The target was ribonuclease P/MRP protein subunit POP5 from sordariomyceta.

Target sequence (residues cited without a prefix): MVRIKERYLLVKILYPNELGNRSDLPDVVVINQPTTDQLNPAGILRAIRAEVANLFGDYGSGLIEGGNLGVKYFSQATSTFILRISRSSYRLVWAALTFMNSVPVKNGKPCVFRVVHQHVR

Starting antibody Fv (heavy chain H: and light chain L:, each numbered sequentially): VH: QVQLVQSGAEVKKPGASVKVSCKASGYTSIHNFNHWVRQAPGQGLEWMGYIFMLSGFTKYAQNFQDRVTMTRDTSISTAYMELSRLRSDDTAVYYCARLDLLLKTLALHYWGQGTTVTVSS VL: DIVMSQSPSSLSASVGDRVTITCKSSQSLYYDYSGKNNLAWYQQKPGKSPKLLIYWGSTRASGVPDRFSGSGSGTDFTLTISSLQPEDFATYYCQQNTGSSTFGQGTKLEIK

Every structure and effect reported here was predicted by computation rather than measured.

Trial 1 combined H:L54R and L:W56I. In the starting parent, H:Leu54 lay against target Arg91, and L:Trp56 against Phe99. The variant's engagement with the target likely faded sharply. No reliable pose emerged, and the parent was kept. Charge repulsion from Arg91 or loss of an aromatic partner for Phe99 could have been responsible.

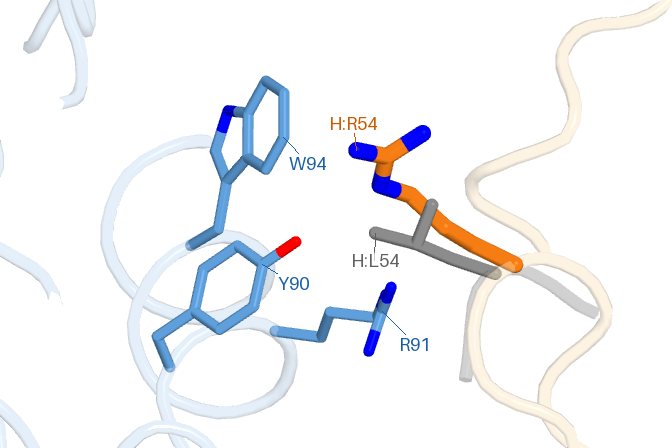
H:L54R beside Tyr90, Arg91 and Trp94, with the old side chain gray, the new one orange and target residues blue. Throughout, dashed lines are the polar contacts of just the one model drawn; the description keeps to bonds found in a majority of the models.

Trial 2 paired H:F33V with H:L102I. H:Phe33 rested on Phe56, while H:Leu102 only grazed Thr98. The pair was likely a major setback and was dropped. The binder could not be placed with confidence; perhaps valine was too short, or the β-branched replacements distorted their loops.

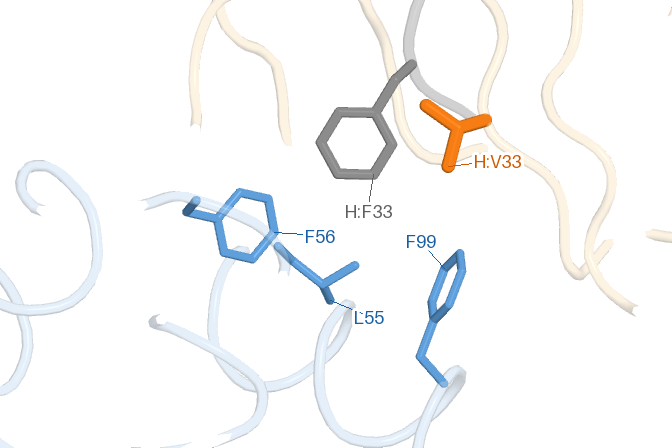
H:F33V near Leu55, Phe56 and Phe99.

Trial 3 introduced H:F52E and H:L54Q, where H:Phe52 had touched Phe56 and Ala95, and H:Leu54 had touched Arg91. This yielded a binder predicted to grip far less firmly than the parent, which was retained. No convincing complex formed, plausibly because burying a carboxylate against nonpolar residues is costly, although the glutamine may have contributed.

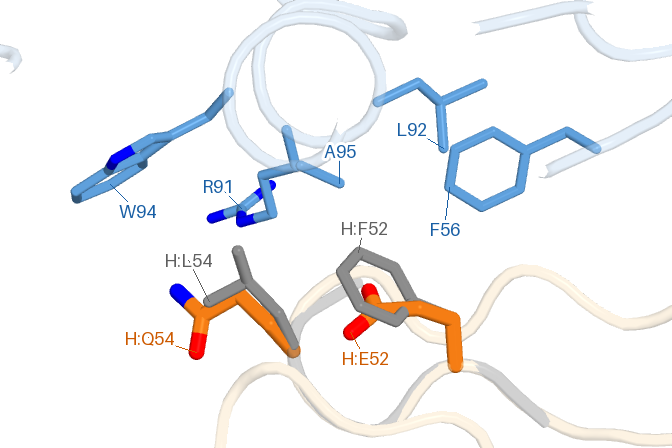
H:F52E and H:L54Q near Phe56, Arg91 and Ala95.

Trial 4 tested H:L106W alone, at a leucine that contacted Phe99. With tryptophan swapped in, the design ended up a much weaker predicted binder and was discarded. It had no dependable pose, suggesting too little room here for an indole ring.

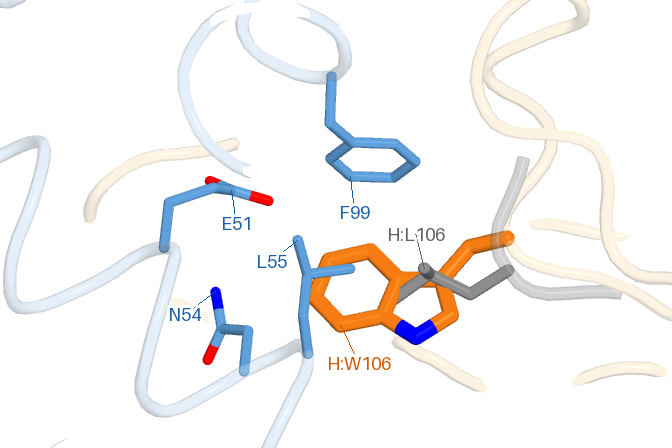
H:L106W near Glu51, Asn54, Leu55 and Phe99.

Trial 5 made H:T105F and L:T98N, at threonines that brushed Phe99 and Asn54, respectively. Engagement likely fell steeply, and the parent stood. The variant's placement was uncertain, and such light original contacts did not explain the loss.

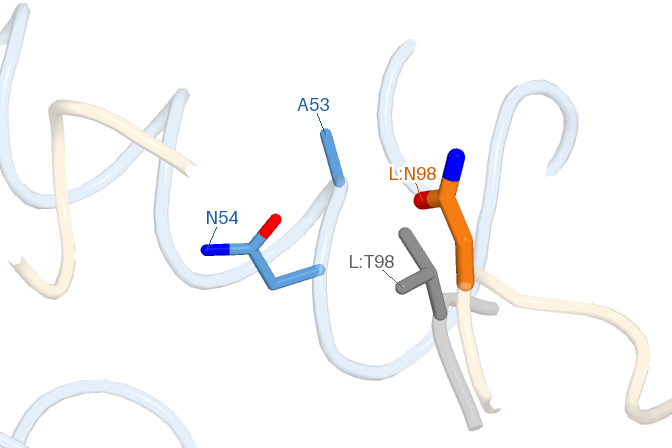
L:T98N beside Ala53 and Asn54.

Trial 6 applied L:S34K to a serine with no consistent target contact. The mutation was likely an improvement, and the variant became the parent. L:Lys34 formed a salt bridge with Glu51, lay against Phe99 and hydrogen-bonded to Asn101, while L:Tyr31 gained hydrogen bonds to the Ala50 and Glu51 backbone. Lysine apparently supplied both the reach and the complementary charge that serine lacked.

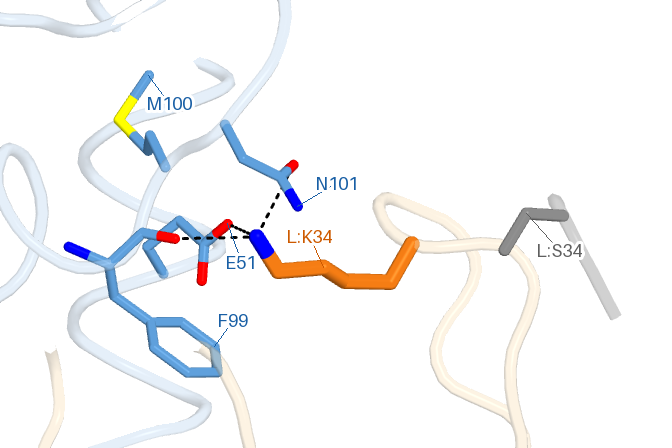
L:S34K with Glu51, Phe99 and Asn101.

Trial 7 combined H:F52E, H:F57Y and H:K104W. H:Phe52 touched Phe56 and Ala95, H:Phe57 touched Phe56 and Tyr59, and H:Lys104 met Asn101 and hydrogen-bonded to the Thr98 backbone. The resulting binder was expected to hold far less firmly, and was set aside. H:Tyr57 and H:Trp104 preserved their predecessors' contacts, the latter adding Phe99. Despite some gains elsewhere, H:Glu52 and H:Leu101 lost Ala95, and L:Lys34 lost Phe99 and Asn101. Glutamate in a hydrophobic patch was again a suspect, though not isolated.

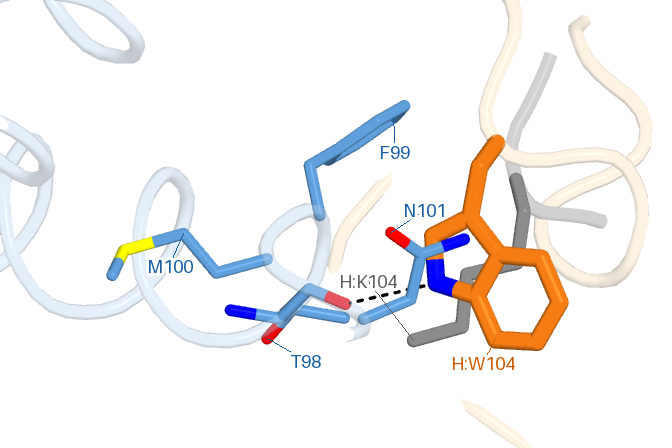
H:K104W with Thr98, Phe99, Met100 and Asn101.

Trial 8 paired H:L106G with L:Y33L. H:Leu106 contacted Phe99, and L:Tyr33 covered Ala47 and Ala50. With both swapped in, the design ended up a stronger predicted binder and became the parent. H:Gly106 scarcely reached Phe99, and L:Leu33 settled against Ala47 and Glu51. H:Leu101 and H:Leu102 closed onto Thr98, and L:Asn38 hydrogen-bonded to Asn54, although L:Lys34 lost its bond to Asn101. Removing bulk may have let neighboring residues seat more closely.

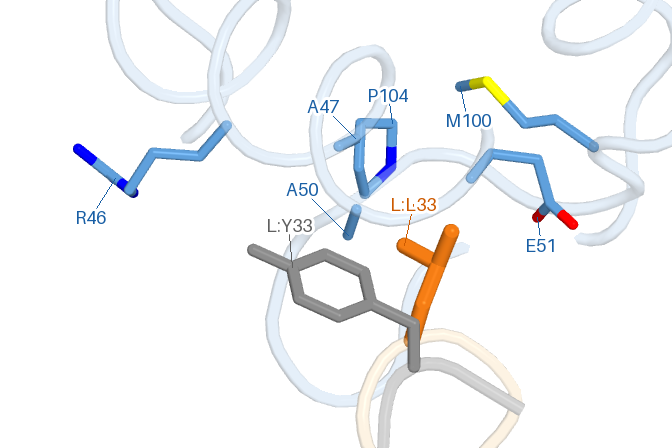
L:Y33L with Ala47, Ala50 and Glu51.

Trial 9 made H:L54Q and the reversion L:L33Y. H:Leu54 lay against Arg91 and Trp94, and L:Leu33 against Ala47 and Glu51. Engagement likely faded, so neither was kept. H:Gln54 retained only Arg91. L:Tyr33 gave up Glu51 but reached Met100, Pro104 and the Ser102 backbone. These additions apparently did not compensate for the packing supplied by one or both leucines.

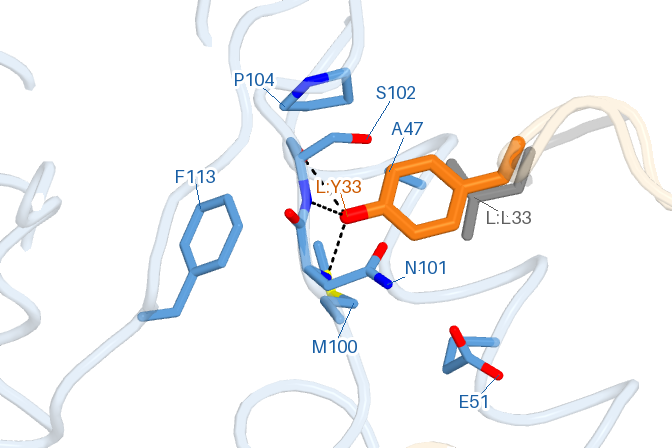
L:L33Y with Ala47, Met100, Ser102 and Pro104.

Trial 10 combined H:L102Q and L:Y31K. H:Leu102 rested on Thr98. L:Tyr31 packed against Glu51 and Asn54, and hydrogen-bonded to the Glu51 side chain and the Ala50 and Glu51 backbone. The pair was likely a setback and was rejected. H:Gln102 merely skimmed Thr98, L:Lys31 only brushed Asn54, and L:Asn38 lost its bond to Asn54. A positive charge near Glu51 seemed no substitute for the tyrosine's network, though either mutation could have hurt.

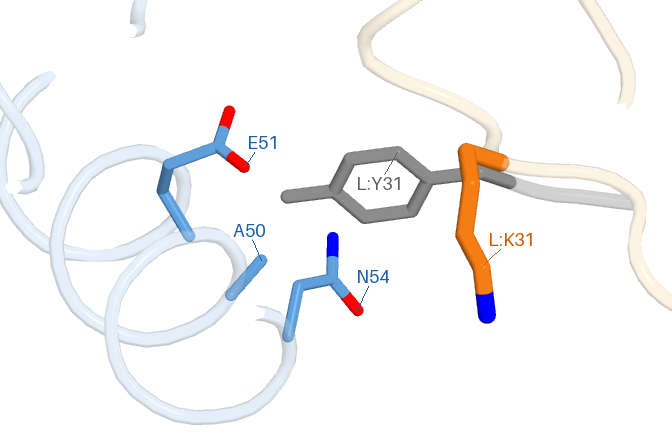
L:Y31K near Ala50, Glu51 and Asn54.

Trial 11 changed only that tyrosine, the partner of Ala50, Glu51 and Asn54, through L:Y31P. This yielded a binder modelled to grip far less firmly, and the parent remained. Proline made no lasting contact, L:Leu33 and L:Lys34 lost their interactions with Glu51, and H:Leu101 left Thr98. The tyrosine probably helped position its neighbors, though proline may also have bent the loop.

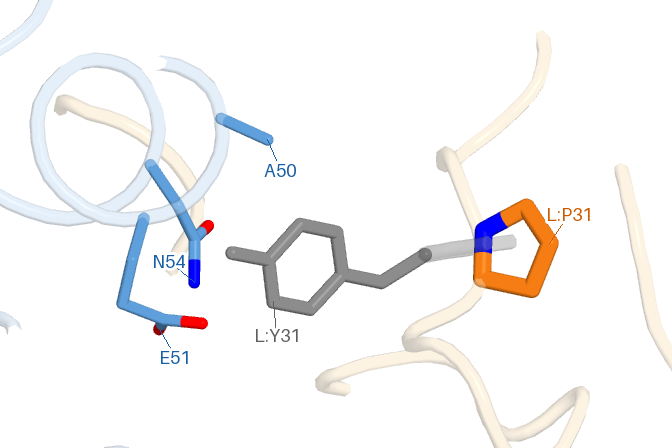
L:Y31P near Ala50, Glu51 and Asn54.

Trial 12 tested L:Y30F, at a tyrosine without persistent target contact. With phenylalanine swapped in, the variant was predicted to bind much like the parent, which was kept. The new ring also stayed clear of the target, so the hydroxyl presumably mattered little.

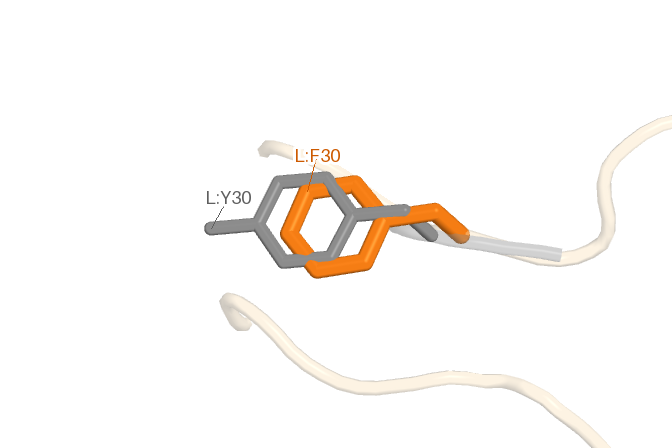
L:Y30F, with no target residue near enough to draw.

Trial 13 combined H:H31F, H:F33L and H:F52L. H:His31 touched Trp94 and Thr98, H:Phe33 touched Leu55 and Phe56, and H:Phe52 touched Phe56 and Ala95. Engagement likely intensified, and all three were carried into the parent. H:Phe31 and H:Leu52 kept the same partners, while H:Leu33 barely reached its own. Elsewhere, H:Tyr50 gained Phe56, H:Leu54 gained Ala95 and H:Lys104 gained Phe99, though H:Leu101 lost Thr98. Reshaping the surface while keeping it nonpolar may have improved the fit, but no single mutation could be credited.

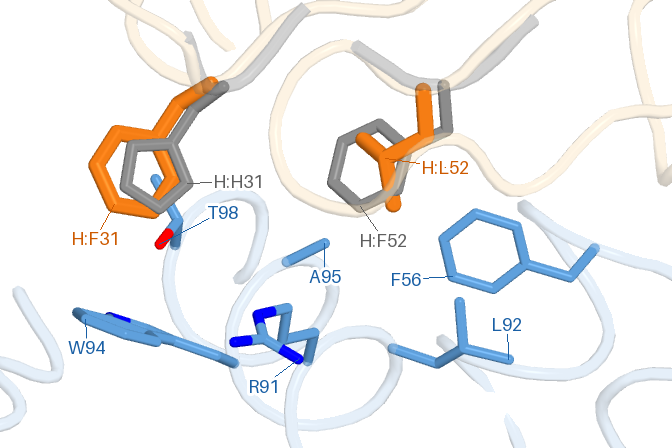
H:F52L and H:H31F with Phe56, Trp94, Ala95 and Thr98.

Trial 14 paired H:K104H with L:T98S. H:Lys104 hydrogen-bonded to the backbone of target Thr98 and Met100 and lay against Phe99 and Asn101, while L:Thr98 grazed Asn54. The pair was likely a wash and was not adopted. H:His104 kept the packing and bonded to the Phe99 backbone instead, perhaps an even exchange, and L:Ser98 remained marginal.

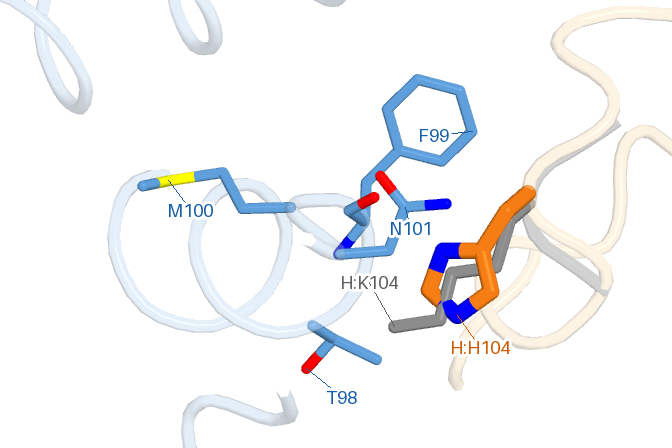
H:K104H with Thr98, Phe99, Met100 and Asn101.

Trial 15 made H:L99Y, at a leucine that only just reached target Phe99. This yielded a binder expected to grip about as firmly as the parent, which stayed. H:Tyr99 packed against Leu55 and Phe99, but the cost of accommodating a larger, more polar group may have offset those contacts.

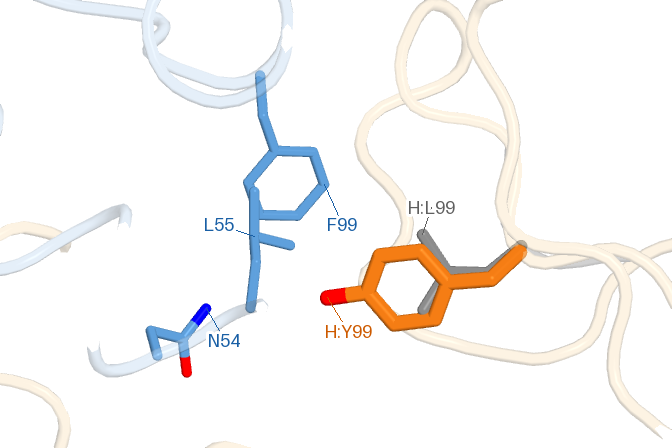
H:L99Y with Asn54, Leu55 and Phe99.

The best design was that of trial 13, carrying H:H31F, H:F33L, H:F52L, H:L106G, L:Y33L and L:S34K. Its interface was confidently modelled, and it was predicted to bind far better than the start.

Final sequence: VH: QVQLVQSGAEVKKPGASVKVSCKASGYTSIFNLNHWVRQAPGQGLEWMGYILMLSGFTKYAQNFQDRVTMTRDTSISTAYMELSRLRSDDTAVYYCARLDLLLKTGALHYWGQGTTVTVSS VL: DIVMSQSPSSLSASVGDRVTITCKSSQSLYYDLKGKNNLAWYQQKPGKSPKLLIYWGSTRASGVPDRFSGSGSGTDFTLTISSLQPEDFATYYCQQNTGSSTFGQGTKLEIK

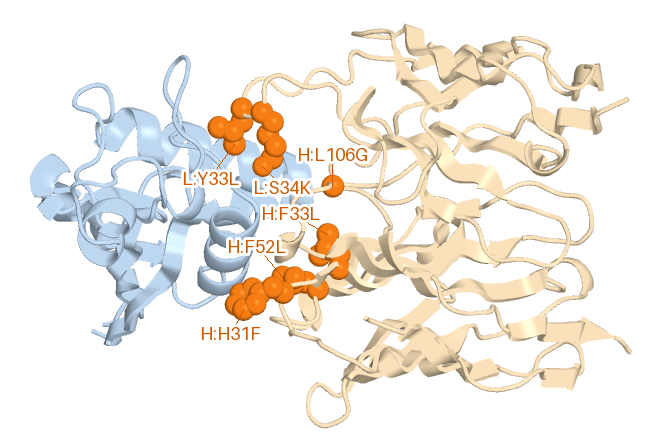
The final complex, with the target pale blue, the binder pale orange and side chains differing from the start as orange spheres.

Overall, the predictions favored nonpolar coverage of the target's helices around Leu55, Phe56, Trp94, Ala95 and Phe99. This came from aromatics at H:31, H:50, H:57 and L:56, and leucines at H:52, H:54 and H:101. Around Glu51 and Asn54, they favored the hydrogen-bonding ring of L:Tyr31, a leucine at L:33 and the long, positive side chain of L:Lys34. L:Asn38 and the L:Gly99 backbone bonded to Asn54, while either lysine or histidine at H:104 could bond to the target backbone.

The clearest things to avoid were tryptophan at H:106, where the best design had glycine, and proline at L:31. Combined mutations also argued, less directly, against charged or polar residues at H:52 and H:54. Added contacts alone did not ensure better predicted binding; the favored designs matched side-chain size and polarity to each patch of the target.